Designing a minibinder against a Streptacidiphilus universal stress protein

Target, a universal stress protein from Streptacidiphilus (possibly one domain of it): MSHSGRVVVGVSGTPTSLQALRAAVVEARRSRSQLVAVLAWTPPGGEISYRRAPCPPLLRVWEDEAARRLRNSFDEAFGGLPEDLPVELVTVRGEAGVSLVYVADRSEDLLVVGAGPHDAWARLFHGSTTRHCVGHANCRVLAVPAPELLAELPRSLRHRVPVAPRELTTAVLPAAPDPAHPEPRP

Starting binder: MKEDKEEKKEKKEKILELLLKLASKAPSPEKSIIYKQIYKFIKNTNLTQEQLDDFIEFLEEKLK

Folding the sequences together gives this model.
């Protein structure tokens, strides 16, 4: 009857992040873990622009919007919050990768991120949030591929399939070396 | 009918007035532009009573 740990998932509302959210719920159910869904946000126009004329009520508006986007992702993926596991919703002001590593601060956590390209930075960095998490997390990182990988499968495999790529997304990557103690040996 | 919608409209109009005053008193053109951008955001956004109250309190204090 004990909770075995936490599954921490990054949510941004992109198709890749919804697949990551679906995979995270599957993992949380399987391991009887708490689900912690994290949405990272920054002021529109950037932190530097915001600091030129700080307006705390505006930050509160943006945080409320972030919270609403996070809830809407569950509505889109599942029609609401899953009723069969504990869910915590977290908004963080900061860069996505940094924020996820900050929240997933326990070695027994499982950090779930989307691995597919985003419109903004995808072609340049090839999933910069995923790369940051793999390089800096102190826990295991599960990278969930974009739906395009499912589309690459033969058509016969896709005709009968629900869109959910559960059999195709279970990849568990080891956490990056401990940041306080570089690991010299395999 | 609820007075809530009329109260929100009055509060929003007050916020927009305070933002124009801040823009006119801004010490630099960059800050004036930012206050006008916030004006446009507020004008085109539906806000809760609590959010509107937050803005009024902040803007009145900043002007005083």
């Amino acid at each position: 009857m004990s909770h075995s740990g936490r599954v921490v998932v990054g949510v941004s509302g992109t198709p890749t992040s919804l697949q990551a959210l679906r995979a995270a719920v599957v993992e949380a159910r399987r391991s009887r873990s708490q689900l912690v869904a994290v949405l990272a946000w920054t002021p529109p126009g950037g932190e530097i622009s915001y600091r030129r004329a700080p307006c705390p009520p505006l930050l509160r508006v943006w945080e409320d919007e972030a919270a609403r986007r996070l809830r809407n992702s569950f509505d889109e993926a599942f029609g609401g919050l899953p009723e069969d596991l504990p869910v915590e919703l977290v908004t963080v002001r900061g860069e996505a990768g940094v924020s996820l590593v900050y929240v997933a601060d326990r070695s027994e956590d499982l950090l779930v991120v989307g691995a597919g390209p985003h419109d903004a930075w995808a072609r340049l960095f090839h999933g910069s949030t995923t790369r940051h998490c793999v390089g800096h997390a102190n826990c295991r990182v599960l990278a969930v591929p974009a739906p395009e990988l499912l589309a690459e499968l033969p058509r016969s495999l896709r005709h009968r399939v629900p869109v959910a790529p559960r059999e195709l997304t279970t990849a568990v990557l080891p956490a990056a070396p401990d940041p306080a103690h570089p690991e010299p040996r395999p | 009918m609820k007075e809530d919608k009329e109260e929100k409209k009055e509060k929003k109009e007050k916020i927009l007035e305070l933002l124009l005053k801040l823009a006119s008193k801004a010490p630099s053109p960059e800050k004036s532009i930012i206050y006008k951008q916030i004006y446009k955001f507020i004008k085109n956004t539906n806000l809760t009573q609590e959010q509107l109250d937050d803005f009024i309190e902040f803007l009145e204090e900043k002007l005083k």

All structures and binding effects described here are computed, and none is measured.

1. Q: Does changing the binder's I to V at position 38 reduce its hold on the target? A: Yes, the predicted hold is greatly reduced. I38, in helix 2, rests against target L58. With the shorter valine, no reliable bound arrangement emerges, which suggests that this site needs more reach. The starting design remains the parent, the design that each candidate builds on and is compared with.

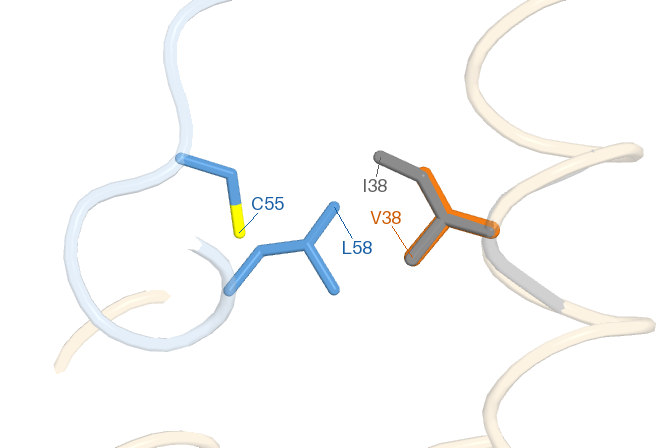
I to V at position 38, overlaid on the parent's pose near target C55 and L58, with the old side chain gray, the new one orange and target residues blue. Throughout, dashed lines are the polar contacts of just the one model drawn; the text follows the consensus of the predictions, so the two can differ.

2. Q: Would you expect L to F at position 59 to loosen the binder's hold? A: No, it is predicted to tighten it. L59, in helix 3, has no consistent contact with the target, whereas F59 reaches target C55. The larger ring plausibly covers nonpolar surface that leucine leaves open. This candidate becomes the parent.

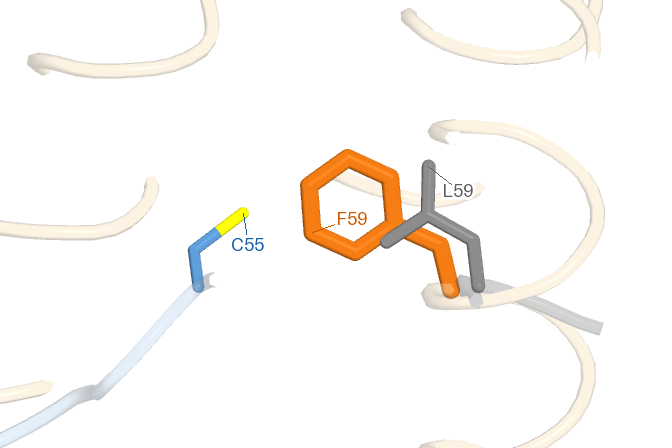
L to F at position 59, with target C55.

3. Q: What consequence do I to A at position 34 and I to H at position 38 have for binding? A: Predicted binding becomes stronger. In helix 2, A34 keeps isoleucine's contact with target R52 but gives up A53. H38 still meets target L58, adds Y50 and hydrogen-bonds to the A53 backbone, as a ring with polar nitrogens can. Binder E30 settles against target R52, K31 bonds to the R52 backbone and Q37 bonds to S49, while binder Q51 loses its bond to target D64. Neither change can be credited alone, and both pass into the new parent.

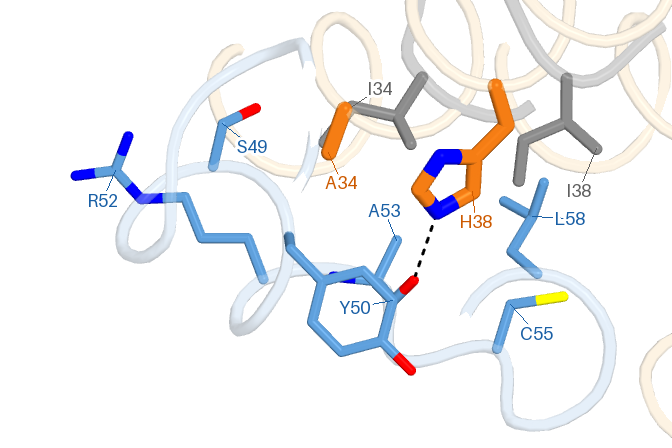
I to A at position 34 and I to H at position 38, with target S49, Y50, R52, A53, C55 and L58.

4. Q: Do Q to M at position 51 and F to Y at position 58 reduce the binder's hold? A: No, the modelled hold is about the same. In helix 3, M51 lies against target V61 as glutamine does. Y58 keeps the ring's contacts with target C55, P56 and P57 and adds a hydrogen bond to the P54 backbone. Binder H38 loses touch with target Y50, perhaps offsetting that bond. The parent stays.

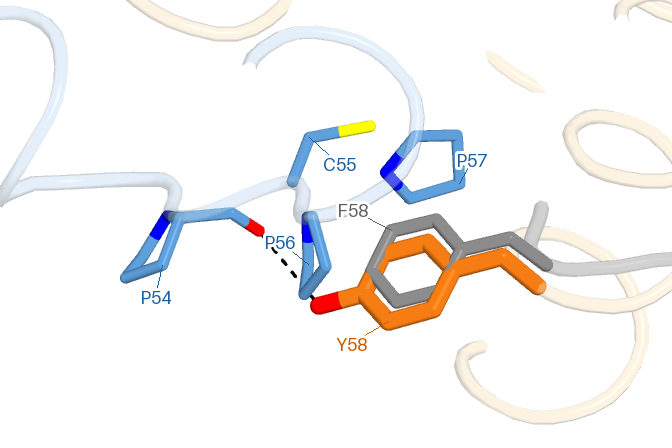
F to Y at position 58, with target P54, C55, P56 and P57.

5. Q: Would you expect F to N at position 58 to loosen the hold? A: No, the predicted hold is essentially unchanged. The small, polar N58 retains target P57 but lets go of C55 and P56. Binder K62 gains a hydrogen bond to the target's P54 backbone, which may compensate. The change is not kept.

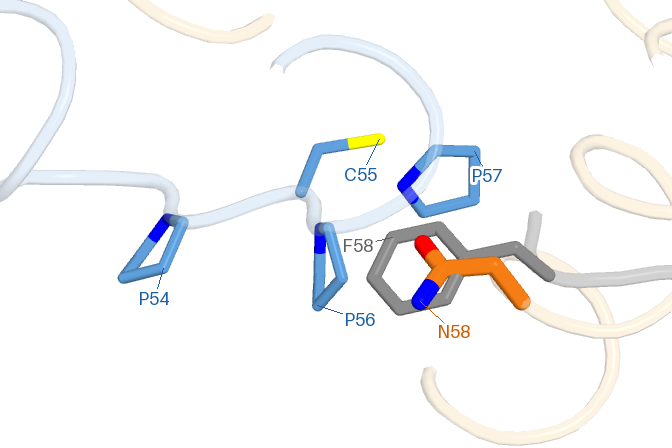
F to N at position 58, with target P54, C55, P56 and P57.

6. Q: What consequence do E to D at position 30 and A to L at position 34 have? A: Predicted binding becomes weaker. D30 forms a salt bridge with target R52, L34 extends from R52 to S49 and A53, and binder Q51 regains target D64. However, binder K31 and Q37 lose their hydrogen bonds, and Y35 leaves target A53. Leucine may crowd this part of helix 2, though the shorter aspartate could also be responsible. Both changes are dropped.

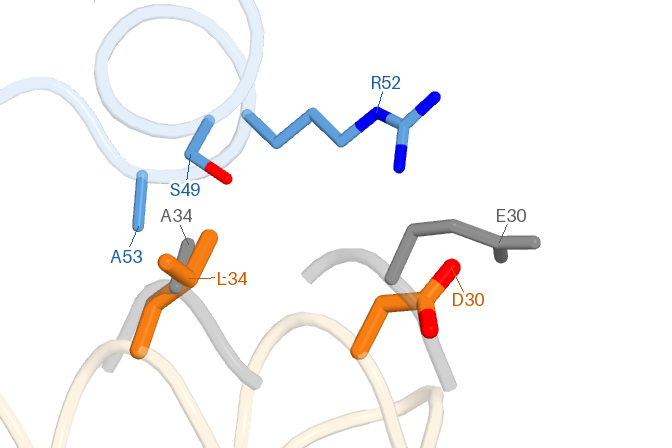
A to L at position 34 and E to D at position 30, with target S49, R52 and A53.

7. Q: Does A to V at position 34 reduce the hold? A: No, the computed hold is much the same. V34 adds target S49 and A53 to alanine's contact with R52, while binder H38 loses target Y50 and F41 loses P44. A little extra bulk seems to trade some contacts for others. The parent keeps A34.

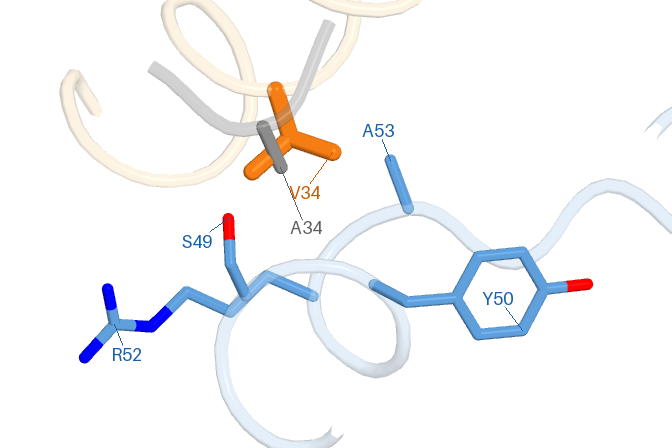
A to V at position 34, with target S49, Y50, R52 and A53.

8. Q: Would you expect F to L at position 59 to loosen the hold? A: No, the predicted hold hardly differs. Restoring leucine removes the contact with target C55 that accompanied the gain in candidate 2. The ring may matter less once A34 and H38 are present, but the contacts do not show why. F59 stays.

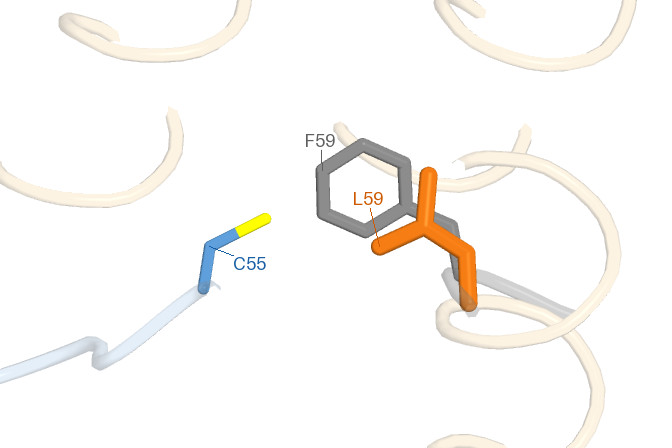
F to L at position 59, with target C55.

9. Q: What consequence does H to V at position 38 have? A: Predicted binding becomes weaker. V38 still touches target L58, but it misses Y50 and its side chain cannot hydrogen-bond to the A53 backbone. Binder F41 also loses target P44, and I42 loses L58. As in candidate 1, valine appears too short for this site. H38 is retained.

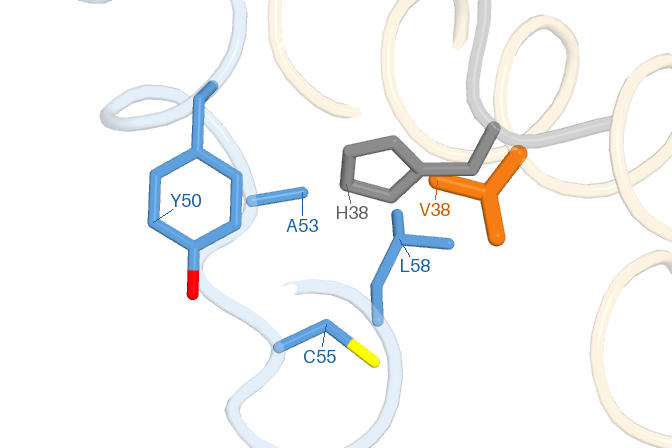
H to V at position 38, with target Y50, A53, C55 and L58.

10. Q: Do Q to S at position 37 and F to E at position 58 reduce the hold? A: No, the modelled hold is largely unaffected. S37 loses glutamine's bond to target S49 and only grazes G45. E58 keeps just target P57, and binder K62 again bonds to the P54 backbone. Position 58 seems to accept even a charge, but the parent is not replaced.

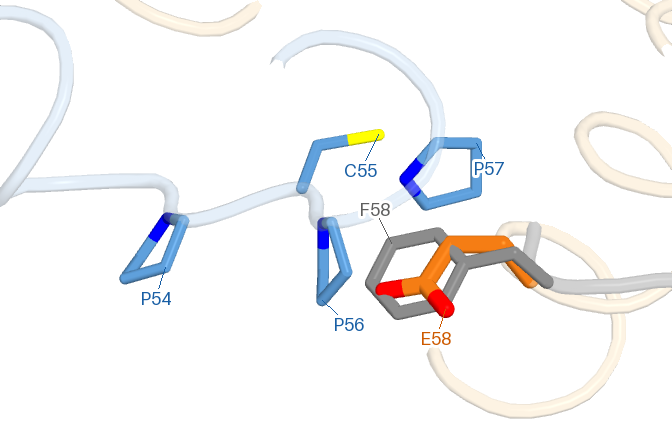
F to E at position 58, with target P54, C55, P56 and P57.

11. Q: Would you expect D to E at position 54 and F to M at position 55 to loosen the hold? A: No, the expected hold is about the same. In helix 3, the longer E54 keeps target P57 and forms a salt bridge with R60. M55 keeps target P57 and L58 but loses the ring's contacts with C55 and V61. The gain and losses may cancel, or all may be minor. Neither change is kept.

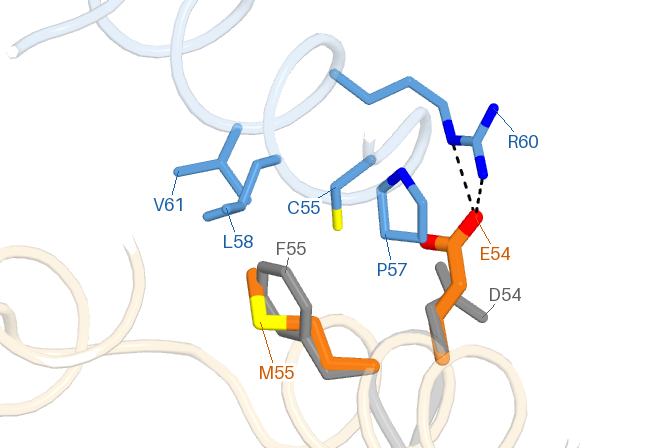
F to M at position 55 and D to E at position 54, with target C55, P57, L58, R60 and V61.

12. Q: What consequence does E to H at position 30 have? A: Almost none; predicted binding stays level. Both side chains lie against target R52, so a negative charge appears unnecessary here despite the neighbouring arginine. E30 stays.

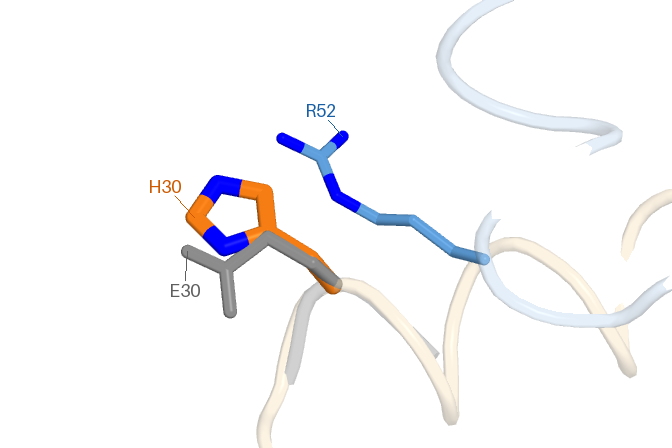
E to H at position 30, with target R52.

13. Q: Do Y to I at position 35 and F to I at position 55 reduce the hold? A: No, the computed hold is similar. I35 only brushes target A53, where tyrosine rests, and I55 keeps only target L58. Binder K31 and Q37 lose their hydrogen bonds, while A34 picks up target S49. The contacts do not explain why these losses cost so little. The parent stands.

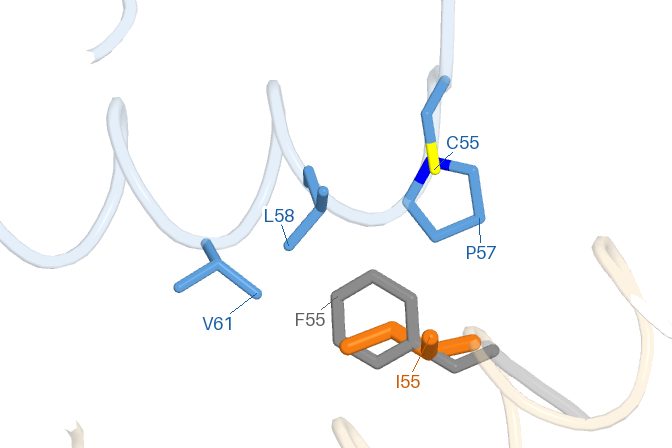
F to I at position 55, with target C55, P57, L58 and V61.

14. Q: Would you expect Q to Y at position 37 to loosen the hold? A: No, the predicted hold is practically unchanged. Y37 just skims target S49 in place of glutamine's hydrogen bond. As in candidate 10, that bond seems dispensable, perhaps because water can replace it. Q37 stays.

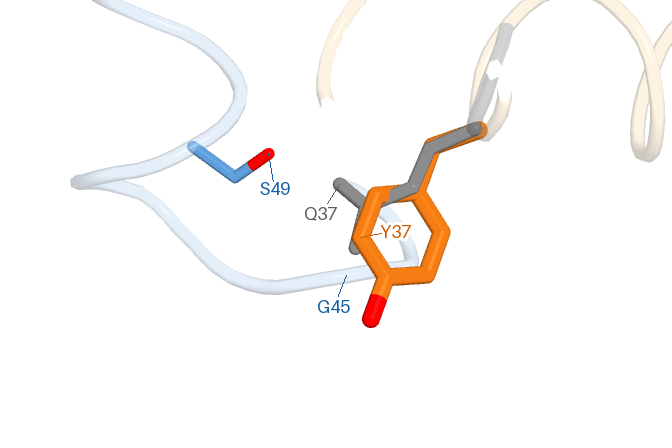
Q to Y at position 37, with target G45 and S49.

15. Q: What consequence do H to W at position 38 and I to Q at position 42 have? A: Predicted binding becomes much weaker. The binder shifts, and neither new helix 2 residue keeps a stable contact. H38's contacts with target Y50, A53 and L58 disappear, as does I42's with L58. Binder K31 and A34 also lose target R52, and Q37 loses S49. Tryptophan may be too bulky, glutamine too polar beside a leucine, or both. Neither is kept.

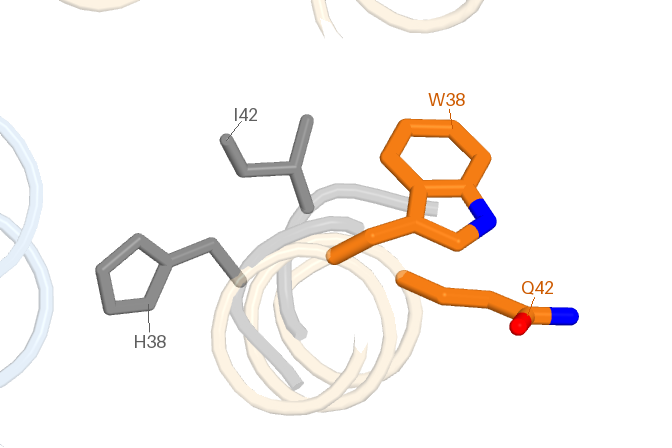
H to W at position 38 and I to Q at position 42, with the parent overlaid on the new pose and no target residue close enough to draw.

The best design overall is candidate 3, which carries A34, H38 and F59. It has a confidently modelled interface and is predicted to bind far better than the starting design.

Final binder: MKEDKEEKKEKKEKILELLLKLASKAPSPEKSIAYKQHYKFIKNTNLTQEQLDDFIEFFEEKLK

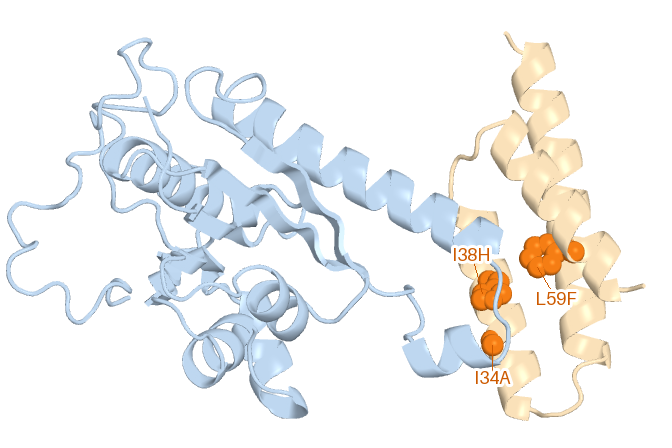
The final complex, with the target pale blue, the binder pale orange and side chains that differ from the start as orange spheres.

What the predictions favor is a nonpolar face around target C55, P57, L58 and V61, with histidine at binder position 38 touching Y50 and L58 and bonding to the A53 backbone. Binder F41, I42, L47 and F55 supply much of that face, although F41 and L47 are never varied. The predictions also favor alanine or valine at position 34, beside target R52, and phenylalanine at 59, whose benefit appears only in the starting background. Binder positions 30, 35, 37, 51, 54, 55 and 58 each tolerate at least one substitution, and the added salt bridges bring no evident gain. The changes to avoid are valine at 38, tryptophan at 38 together with glutamine at 42, and aspartate at 30 together with leucine at 34.